The site on this bacterial glutathione peroxidase posed a problem of mixed chemistry. Built mostly from loops, it placed two leucines, a phenylalanine and a tryptophan among backbone amides, threonines and charges of both signs. A binder had to cover the nonpolar groups without burying the polar ones unpaired.

Target sequence: MTRVYDFEAQTIQGKTVSLKEFEGKAMLIVNTASACGFTPQFAGLEDLHKEYGDRGLVVLGFPCNQFGAQDSGSNDEISSFCQLNYGVSFPMMAKIEVNGSDAHPLYQWLVKEAPGLLGTKAIKWNFTKFLIGKDGQVLKRYAPTDTPASLAKDIEAALA

Starting minibinder, 94 residues: MEKIYEFNADESLENDELEQKFYKLLDEILKEASKYEEFLATIKYGDKTRNRFLAKQLALELSKLNTFIIKEKKYKIKVILTDDKLELKIKNLN

Co-folded model of the target and the binder:
């Protein structure tokens, strides 16, 4: 049975990280963009990181340019934007694709495990979120309209 | 400020494309709303059965936004669905 720990990702600084390093923690995986109407959600994601980080939540942001070309900058530019404008301190990963034949293997797995609003699997827009339980399985998928603060109850349950 | 938008569920579009079109429209509305203290977005749907079904699904989805923050400003969204349109009343709570 495939779990989140079977995957690797590169950090925005270029380091390869096995997601097994987060074994036993809950994870919130989010595809992001820096020039989107939903970009202010970085602040709410940082709030979750600060509230739940010491309690076993890992927030991972994956920049993606596939929706409206709203994150076209380099990884360095994206990293600087997130820190300067929103004080992001949770791990940001290198920019990836989330849909299509070149989609990152993690996202190919995520969309199979949890379909979207109209029952289809593809990622539909920026700030789609996946909550991963402490056993490495996908618990729930959230649409861009689900604010980070609105996830708190489900996060509490995942950490229990 | 008030602006009128159109959303039409072309029968040739797959559900993936319709959902992406919806979020692209919402992205545009949120960016525009951030410029004003009060903003009314009127999204016109046709009266075809598919458009009404999708408008109901979208109204439910939009009700999740209830309040949100853009650049340290807190906003409230009120969603009103009628026979042929969806209204988003967006108000700065500061």
């Amino acid at each position: 049975m495939t779990r989140v720990y079977d995957f690797e990702a590169q950090t925005i600084q270029g380091k390869t990280v096995s997601l097994k390093e987060f074994e036993g923690k809950a994870m919130l995986i989010v595809n992001t963009a820096s020039a989107c109407g939903f970009t202010p959600q970085f602040a709410g994601l940082e709030d979750l990181h600060k509230e739940y980080g010491d309690r076993g939540l890992v927030v991972l942001g994956f920049p993606c340019n596939q929706f409206g070309a709203q994150d076209s900058g380099s990884n360095d530019e994206i990293s600087s934007f997130c820190q300067l404008n929103y004080g992001v301190s949770f791990p940001m990963m290198a920019k990836i694709e989330v849909n299509g034949s070149d989609a990152h293997p993690l996202y190919q797995w995520l969309v199979k495990e949890a379909p979207g609003l109209l029952g289809t699997k593809a990622i539909k827009w920026n700030f789609t979120k996946f909550l991963i339980g402490k056993d490495g399985q996908v618990l729930k998928r959230y649409a861009p309209t689900d604010t980070p603060a609105s996830l708190a109850k489900d996060i509490e349950a995942a950490l229990a | 400020m008030e602006k009128i938008y159109e959303f039409n569920a072309d029968e040739s579009l797959e559900n993936d494309e319709l959902e992406q079109k919806f979020y692209k429209l919402l992205d545009e509305i949120l960016k525009e709303a951030s410029k004003y203290e009060e903003f009314l977005a009127t999204i016109k749907y046709g009266d075809k059965t598919r458009n009404r079904f999708l408008a109901k699904q979208l109204a439910l989805e939009l009700s999740k936004l209830n309040t949100f923050i853009i650049k340290e400003k807190k906003y409230k969204i009120k969603v009103i669905l009628t026979d042929d349109k969806l209204e988003l009343k967006i108000k700065n709570l500061n």

All structures and binding outcomes here were predicted, and none was measured. A script chose the mutations and made each candidate from the best design so far, called the parent.

## Candidate 1: D16E/L65V

Binder D16, in helix 1, lay against target T120 and K124, while binder L65, in helix 2, rested on target T145. Predicted affinity decreased with D16E/L65V, and the parent was kept.

The longer E16 also reached target A122, but V65 only grazed target T145 and T147. Shortening the leucine may have loosened helix 2 against the target, although the two effects were not separated.

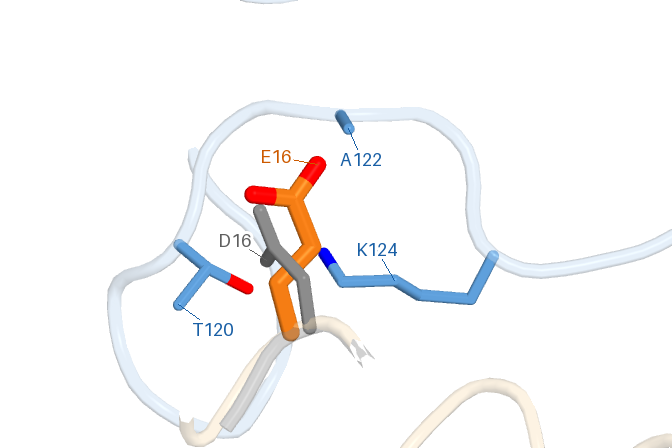
D16E beside target T120, A122 and K124, with the old side chain gray, the new one orange and target residues blue. The close-ups each come from a single predicted structure, whose polar contacts are dashed; the text goes by what most predictions agree on, which may be fewer bonds.

## Candidate 2: D27Y/L30Y/K31T

These mutations fell close together on helix 1. Binder D27 touched target C36 and hydrogen-bonded to target Q70, W125 and the G37 backbone. Binder L30 covered target G37 and F38, and binder K31 hydrogen-bonded to the target A35 backbone. Predicted binding was far weaker, and the candidate was dropped.

The binder could not be placed reliably. Losing the aspartate's hydrogen bonds and adding two bulky rings were both plausible causes.

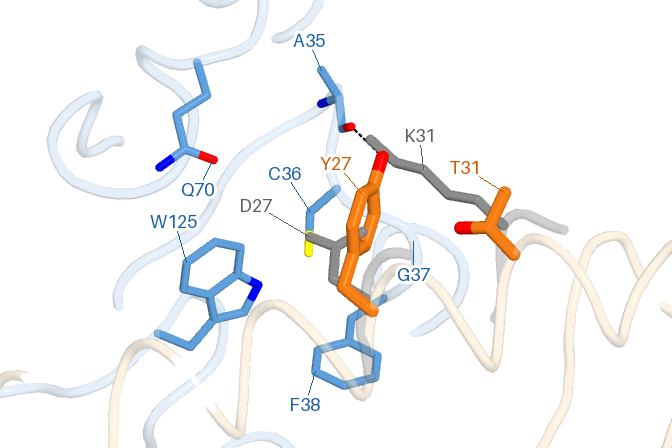
D27Y and K31T with target A35, C36, G37, F38, Q70 and W125.

## Candidate 3: K31Q/L62F

Besides its bond to the target A35 backbone, binder K31 contacted target C36 and G37. Binder L62, in helix 2, had no lasting target contact. K31Q/L62F increased predicted affinity and became the parent.

Q31 stayed against target C36 and G37 without the hydrogen bond, and F62 brushed target T145. These contacts did not explain the gain. Removing a charge or filling space with a larger nonpolar side chain could have helped.

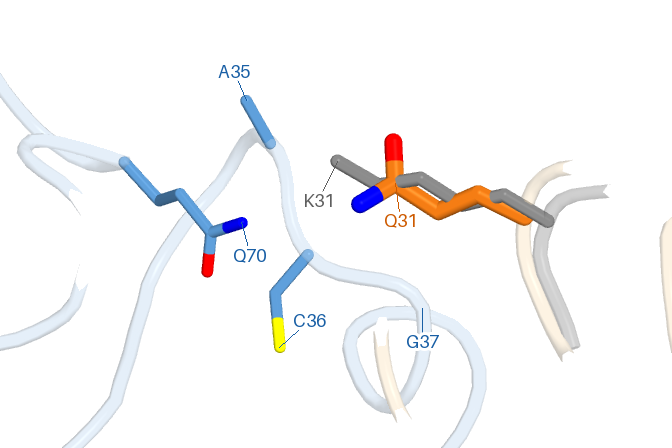
K31Q near target A35, C36, G37 and Q70.

## Candidate 4: D16Y/E61T/F68K

In the new parent, binder D16 made a hydrogen bond to target T120 and a salt bridge to target K124. Binder E61, in helix 2, touched target L117 and hydrogen-bonded to target T145, while binder F68, in strand 3, had no consistent target partner. The triple mutation weakened predicted binding and was discarded.

Y16 lay against target A122 and K124 with neither polar interaction, T61 touched target T145 without a hydrogen bond, and K68 met target T147. Lost polar pairing may have contributed, but no single mutation could be blamed.

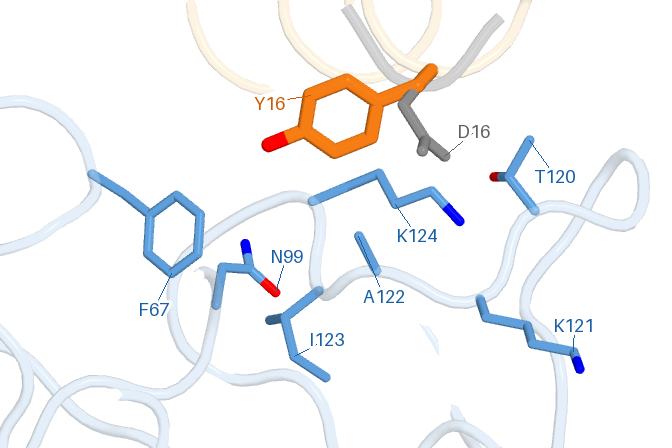
D16Y among target residues including T120, A122 and K124.

## Candidate 5: D16Y

D16Y alone replaced the binder aspartate that paired with target T120 and K124. Predicted affinity was essentially unchanged, so the parent stayed.

The tyrosine contacted target T120, A122 and K124, and its broader surface perhaps made up for the missing hydrogen bond and salt bridge. This pointed to E61T, F68K or the combination as the source of the decrease in candidate 4.

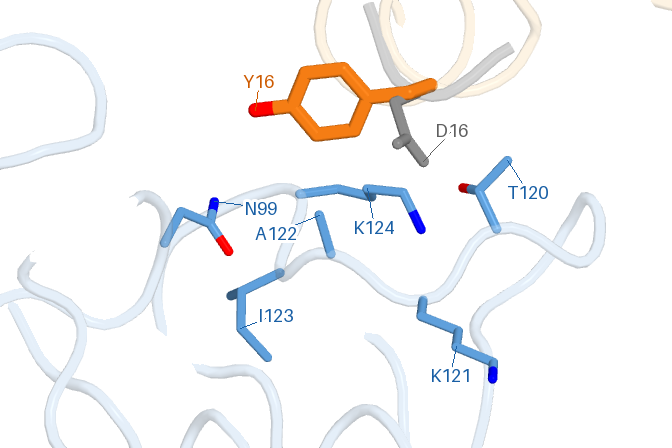
D16Y alongside target N99 and the loop from T120 to K124.

## Candidate 6: D27E

Binder D27 sat against target C36, F38 and W125, with hydrogen bonds to target G37, Q70 and W125. D27E kept the charge and added one methylene. Predicted affinity decreased sharply, and the aspartate was retained.

No dependable bound arrangement emerged. Charge alone was evidently insufficient, probably because the longer side chain carried the carboxylate beyond the spot where its partners converged.

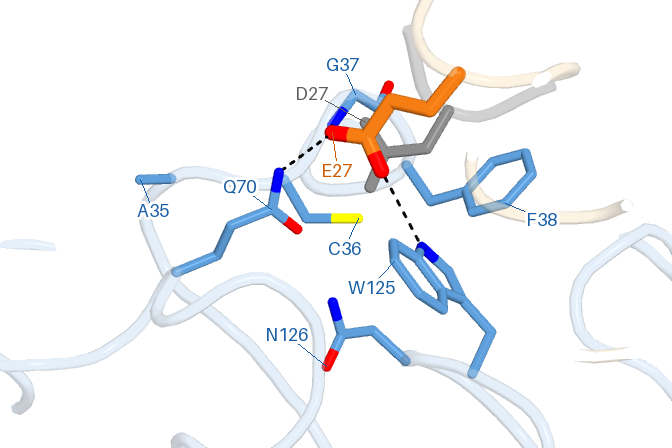
D27E with target C36, G37, F38, Q70 and W125.

## Candidate 7: D27N

D27N preserved the size of the binder side chain linking target G37, Q70 and W125, but made it a neutral amide. The result was much weaker predicted binding, which left the parent in place.

The binder's position was again uncertain. Asparagine swaps an acceptor oxygen for a donor NH2, a poor match for donors such as the tryptophan ring NH. Together with D27E, this suggested that both the carboxylate and its short reach mattered.

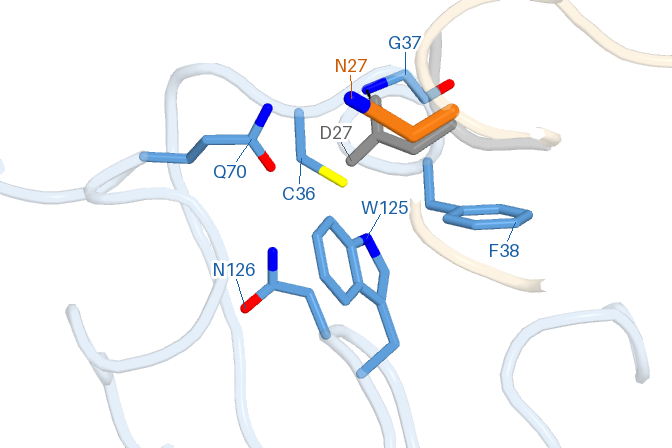
D27N beside target C36, G37, F38, Q70, W125 and N126.

## Candidate 8: Y23F/D27G/L30N

Binder Y23, in helix 1, spanned target K124, W125 and A143 through T145. It lost its hydroxyl, binder D27 lost its hydrogen-bonding side chain, and binder L30, over target G37 and F38, became polar. Predicted affinity fell steeply, and none of the mutations was kept.

The modelled complex was too uncertain to interpret. Given the single mutations at position 27, D27G could have been enough, so little was learned about the other two.

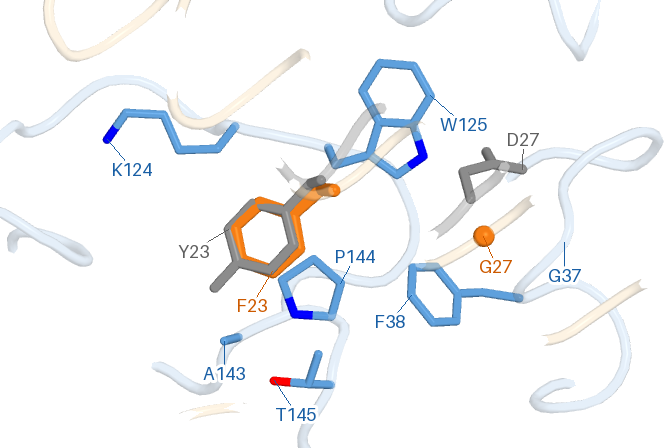
Y23F and D27G with target G37, F38, K124, W125 and P144.

## Candidate 9: L54A

L54A trimmed a binder leucine in helix 2 that only skimmed target L118. Predicted binding stayed about the same, and the parent was not replaced.

A54 had no persistent target contact, and binder E19 lost a hydrogen bond to the target L117 backbone. The leucine apparently contributed little from the edge of the interface.

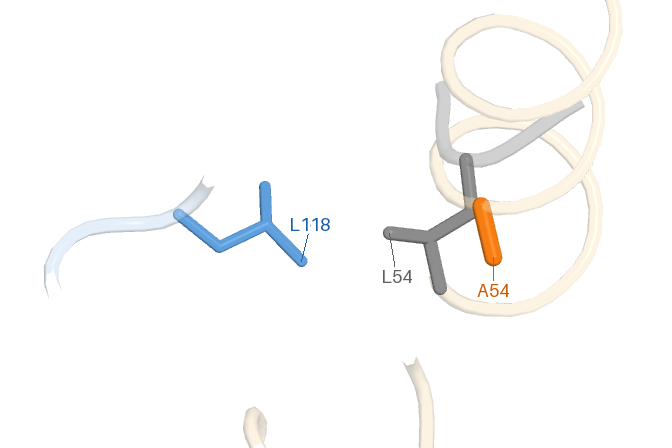
L54A next to target L118.

## Candidate 10: L26Y/Q31K

Binder L26, in helix 1, contacted target F38, and binder Q31 lay along target C36 and G37. L26Y/Q31K enlarged the first and returned the second to lysine. It lowered predicted affinity and was set aside.

Y26 reached target F38 and T145, and K31 regained its bond to the target A35 backbone. However, binder L30, K64 and L65 lost packing against target G37, D146 and T145, respectively. The ring may have crowded its neighbours, or the lysine may have undone an earlier gain. Either way, an added hydrogen bond did not guarantee improvement.

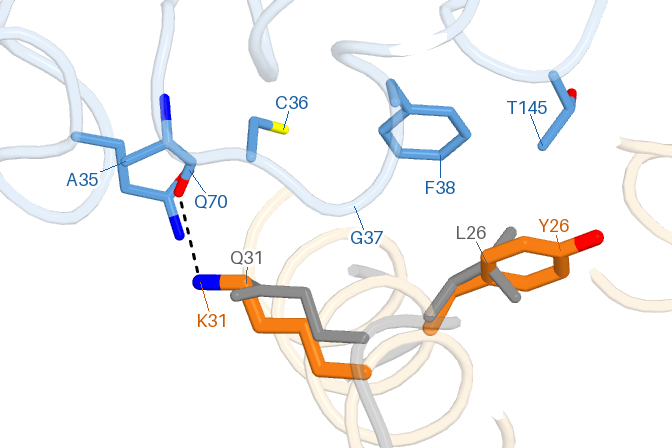
L26Y and Q31K near target A35, C36, G37, F38 and T145.

## Candidate 11: Y23L

Y23L removed the binder ring that stretched from target K124 and W125 to target A143, P144 and T145. Predicted binding was weaker, so the tyrosine remained.

L23 still touched target K124, W125 and P144 but missed the other two. Binder K64 gained a hydrogen bond to target T145, which did not make up the difference. A broad aromatic side chain seemed better able to bridge the two target loops.

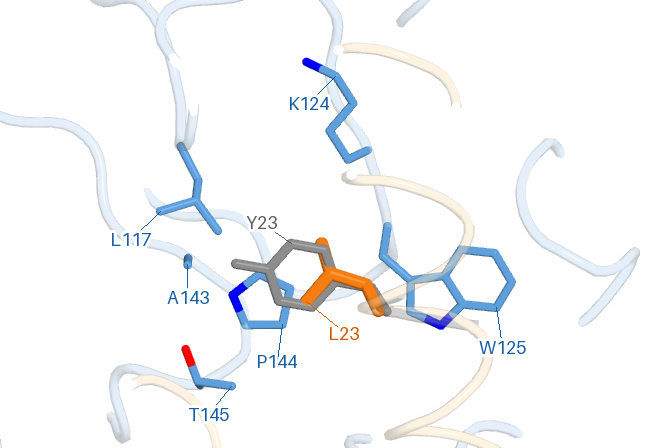
Y23L with target K124, W125, A143, P144 and T145.

## Candidate 12: L30N/F62L/F68L

Binder L30 covered target G37 and F38, binder F62 lightly met target T145, and binder F68 had no regular target contact. With all three mutated, predicted affinity decreased, and the parent stood.

N30 kept only target G37, and binder L26 also lost target F38. Binder L62 and L68 made glancing contacts, and binder K71 picked up target P40. Uncovering the target phenylalanine was a likely cost, though L30N was not tested alone.

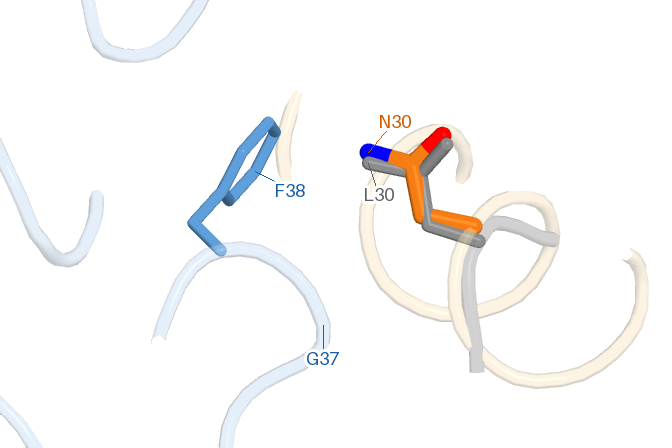
L30N beside target G37 and F38.

## Candidate 13: Q57L

Binder Q57, in helix 2, had made no sustained contact with the target. Q57L strengthened predicted binding and was carried forward.

L57 made light contact with target L118, and binder L18 now met the same residue. Replacing a polar amide probably gave this target leucine more hydrophobic surroundings. Leucine's preference for helices may also have helped.

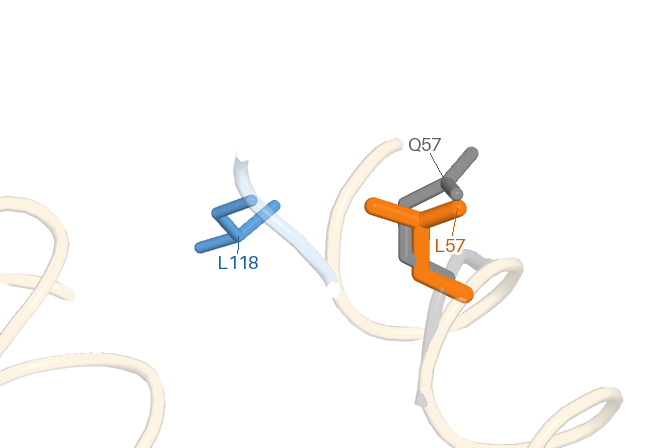
Q57L near target L118.

## Candidate 14: Q31F/K64R

Binder Q31 rested on target C36 and G37. Binder K64, in helix 2, lay against target T145 and D146 and formed a salt bridge with the latter. A large decrease in predicted affinity followed Q31F/K64R, and it was rejected.

F31 made only faint contact, and R64 kept the salt bridge without the packing. Binder L18, E19 and F22 also lost interactions with target L117 or L118. One or both larger side chains may have shifted the binder on the site.

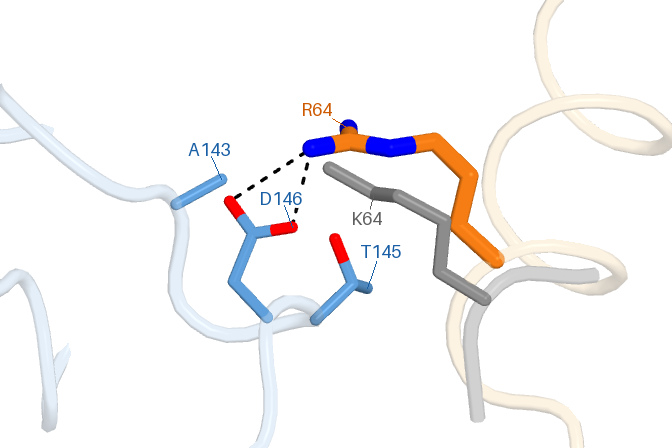
K64R with target A143, T145 and D146.

## Candidate 15: N15W/L25I/L93I

Binder N15, in helix 1, touched target L118. Neither binder L25, in the same helix, nor binder L93, in a loop, steadily engaged the target. Predicted binding was far stronger, making this candidate the parent.

W15 lay against target L118, now joined by binder F53, while both isoleucines stayed out of the interface. Binder Q20 gained a hydrogen bond to the target I123 backbone, although binder E19 lost its bonds to the target backbone and binder L18 lost its contact. Aromatic cover for target L118 was the most plausible explanation, but indirect effects of the isoleucines could not be excluded.

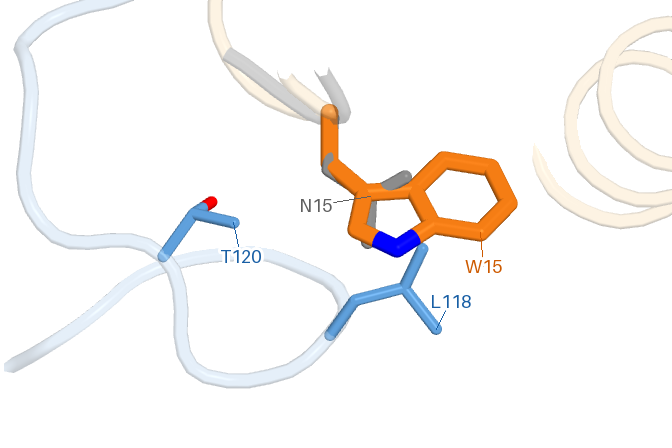
N15W beside target L118 and T120.

## Candidate 16: E19R/Y23Q/L54F

Binder E19, in helix 1, touched target L117 and formed a salt bridge with target K124. Binder Y23 contacted target K124, W125 and P144, and binder L54 grazed target L117 and L118. Mutating all three greatly decreased predicted affinity, and the parent was retained.

No trustworthy placement was found. Arginine probably faced repulsion from the target lysine, and glutamine removed the ring whose value Y23L had suggested. The role of L54F remained unknown.

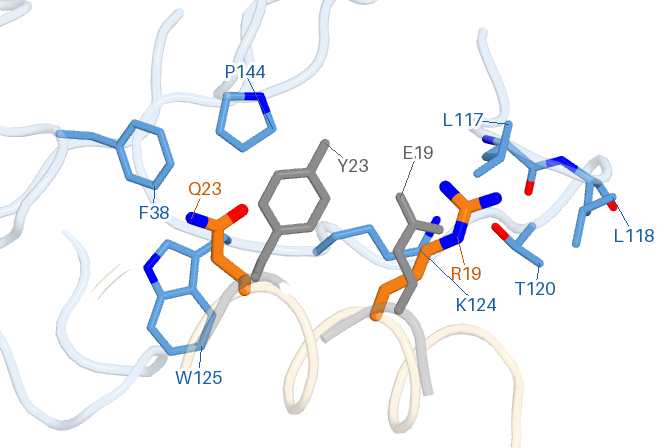
E19R and Y23Q laid onto the parent's pose, with target L117, K124, W125 and P144.

## Candidate 17: D16H/L54H/E61A

Binder D16 paired with target T120 and K124, and binder L54 bordered the two target leucines. Binder E61 hydrogen-bonded through its backbone to target T145, with its carboxylate near the like charge of target D146. This candidate had much weaker predicted binding and was not kept.

H16 retained packing but neither polar interaction. H54 and A61 only brushed target L117 and T145, respectively, and binder L58 lost target L117. Any relief of repulsion was apparently outweighed. Since D16Y had been tolerated, the missing salt bridge alone was an unlikely explanation. A polar histidine beside the leucines or looser contact at position 61 may have contributed.

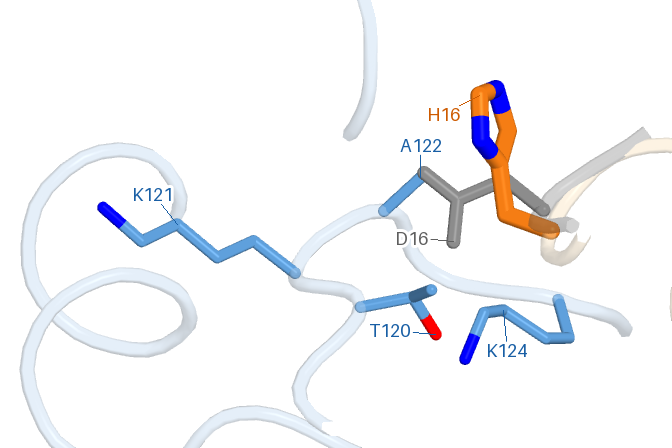
D16H with target T120, K121, A122 and K124.

## Candidate 18: K64Y

K64Y replaced the binder lysine that formed a salt bridge with target D146. Predicted affinity dropped substantially, and the lysine stayed.

Y64 found no stable target partner, and binder E61 lost both its backbone bond to target T145 and its proximity to target D146. The charge pair had probably anchored this part of helix 2.

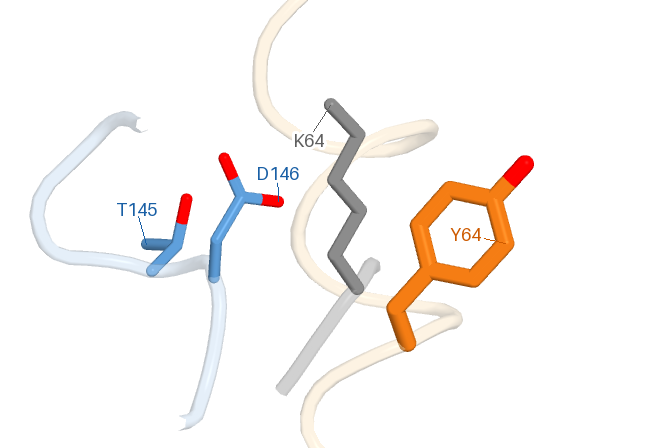
K64Y beside target T145 and D146.

## What the predictions favored

Candidate 15 was the best design overall, with far stronger predicted binding than the start and a confidently modelled interface. It carried N15W/L25I/K31Q/Q57L/L62F/L93I.

Final sequence: MEKIYEFNADESLEWDELEQKFYKILDEILQEASKYEEFLATIKYGDKTRNRFLAKLLALEFSKLNTFIIKEKKYKIKVILTDDKLELKIKNIN

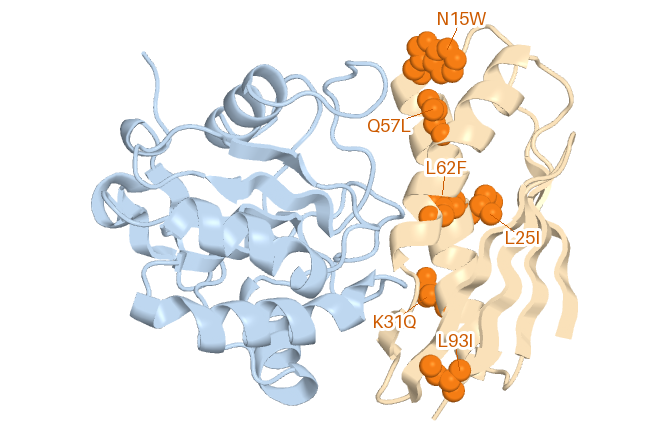
The final complex, with the target pale blue, the binder pale orange and side chains that differ from the start as orange spheres.

The clearest preference was for aspartate at binder position 27, hydrogen-bonded to target G37, Q70 and W125. The predictions also favored an aromatic ring at binder position 23, across target W125 and P144, and lysine at binder position 64, opposite target D146. Hydrophobic cover for target L118 accompanied gains, shown singly for binder L57 and only in combination for binder W15.

Combined mutations gave more tentative support to binder L26 and L30 over target F38, binder E19 beside target K124, and the binder pair Q31 and F62. Binder positions 16 and 54 each tolerated a single substitution. The changes to avoid, by these predictions, were lengthening or neutralizing binder D27, shrinking binder Y23 and removing the charge of binder K64. Placing positive charge against target K124 or polar groups over the target's nonpolar patches was probably unfavorable as well.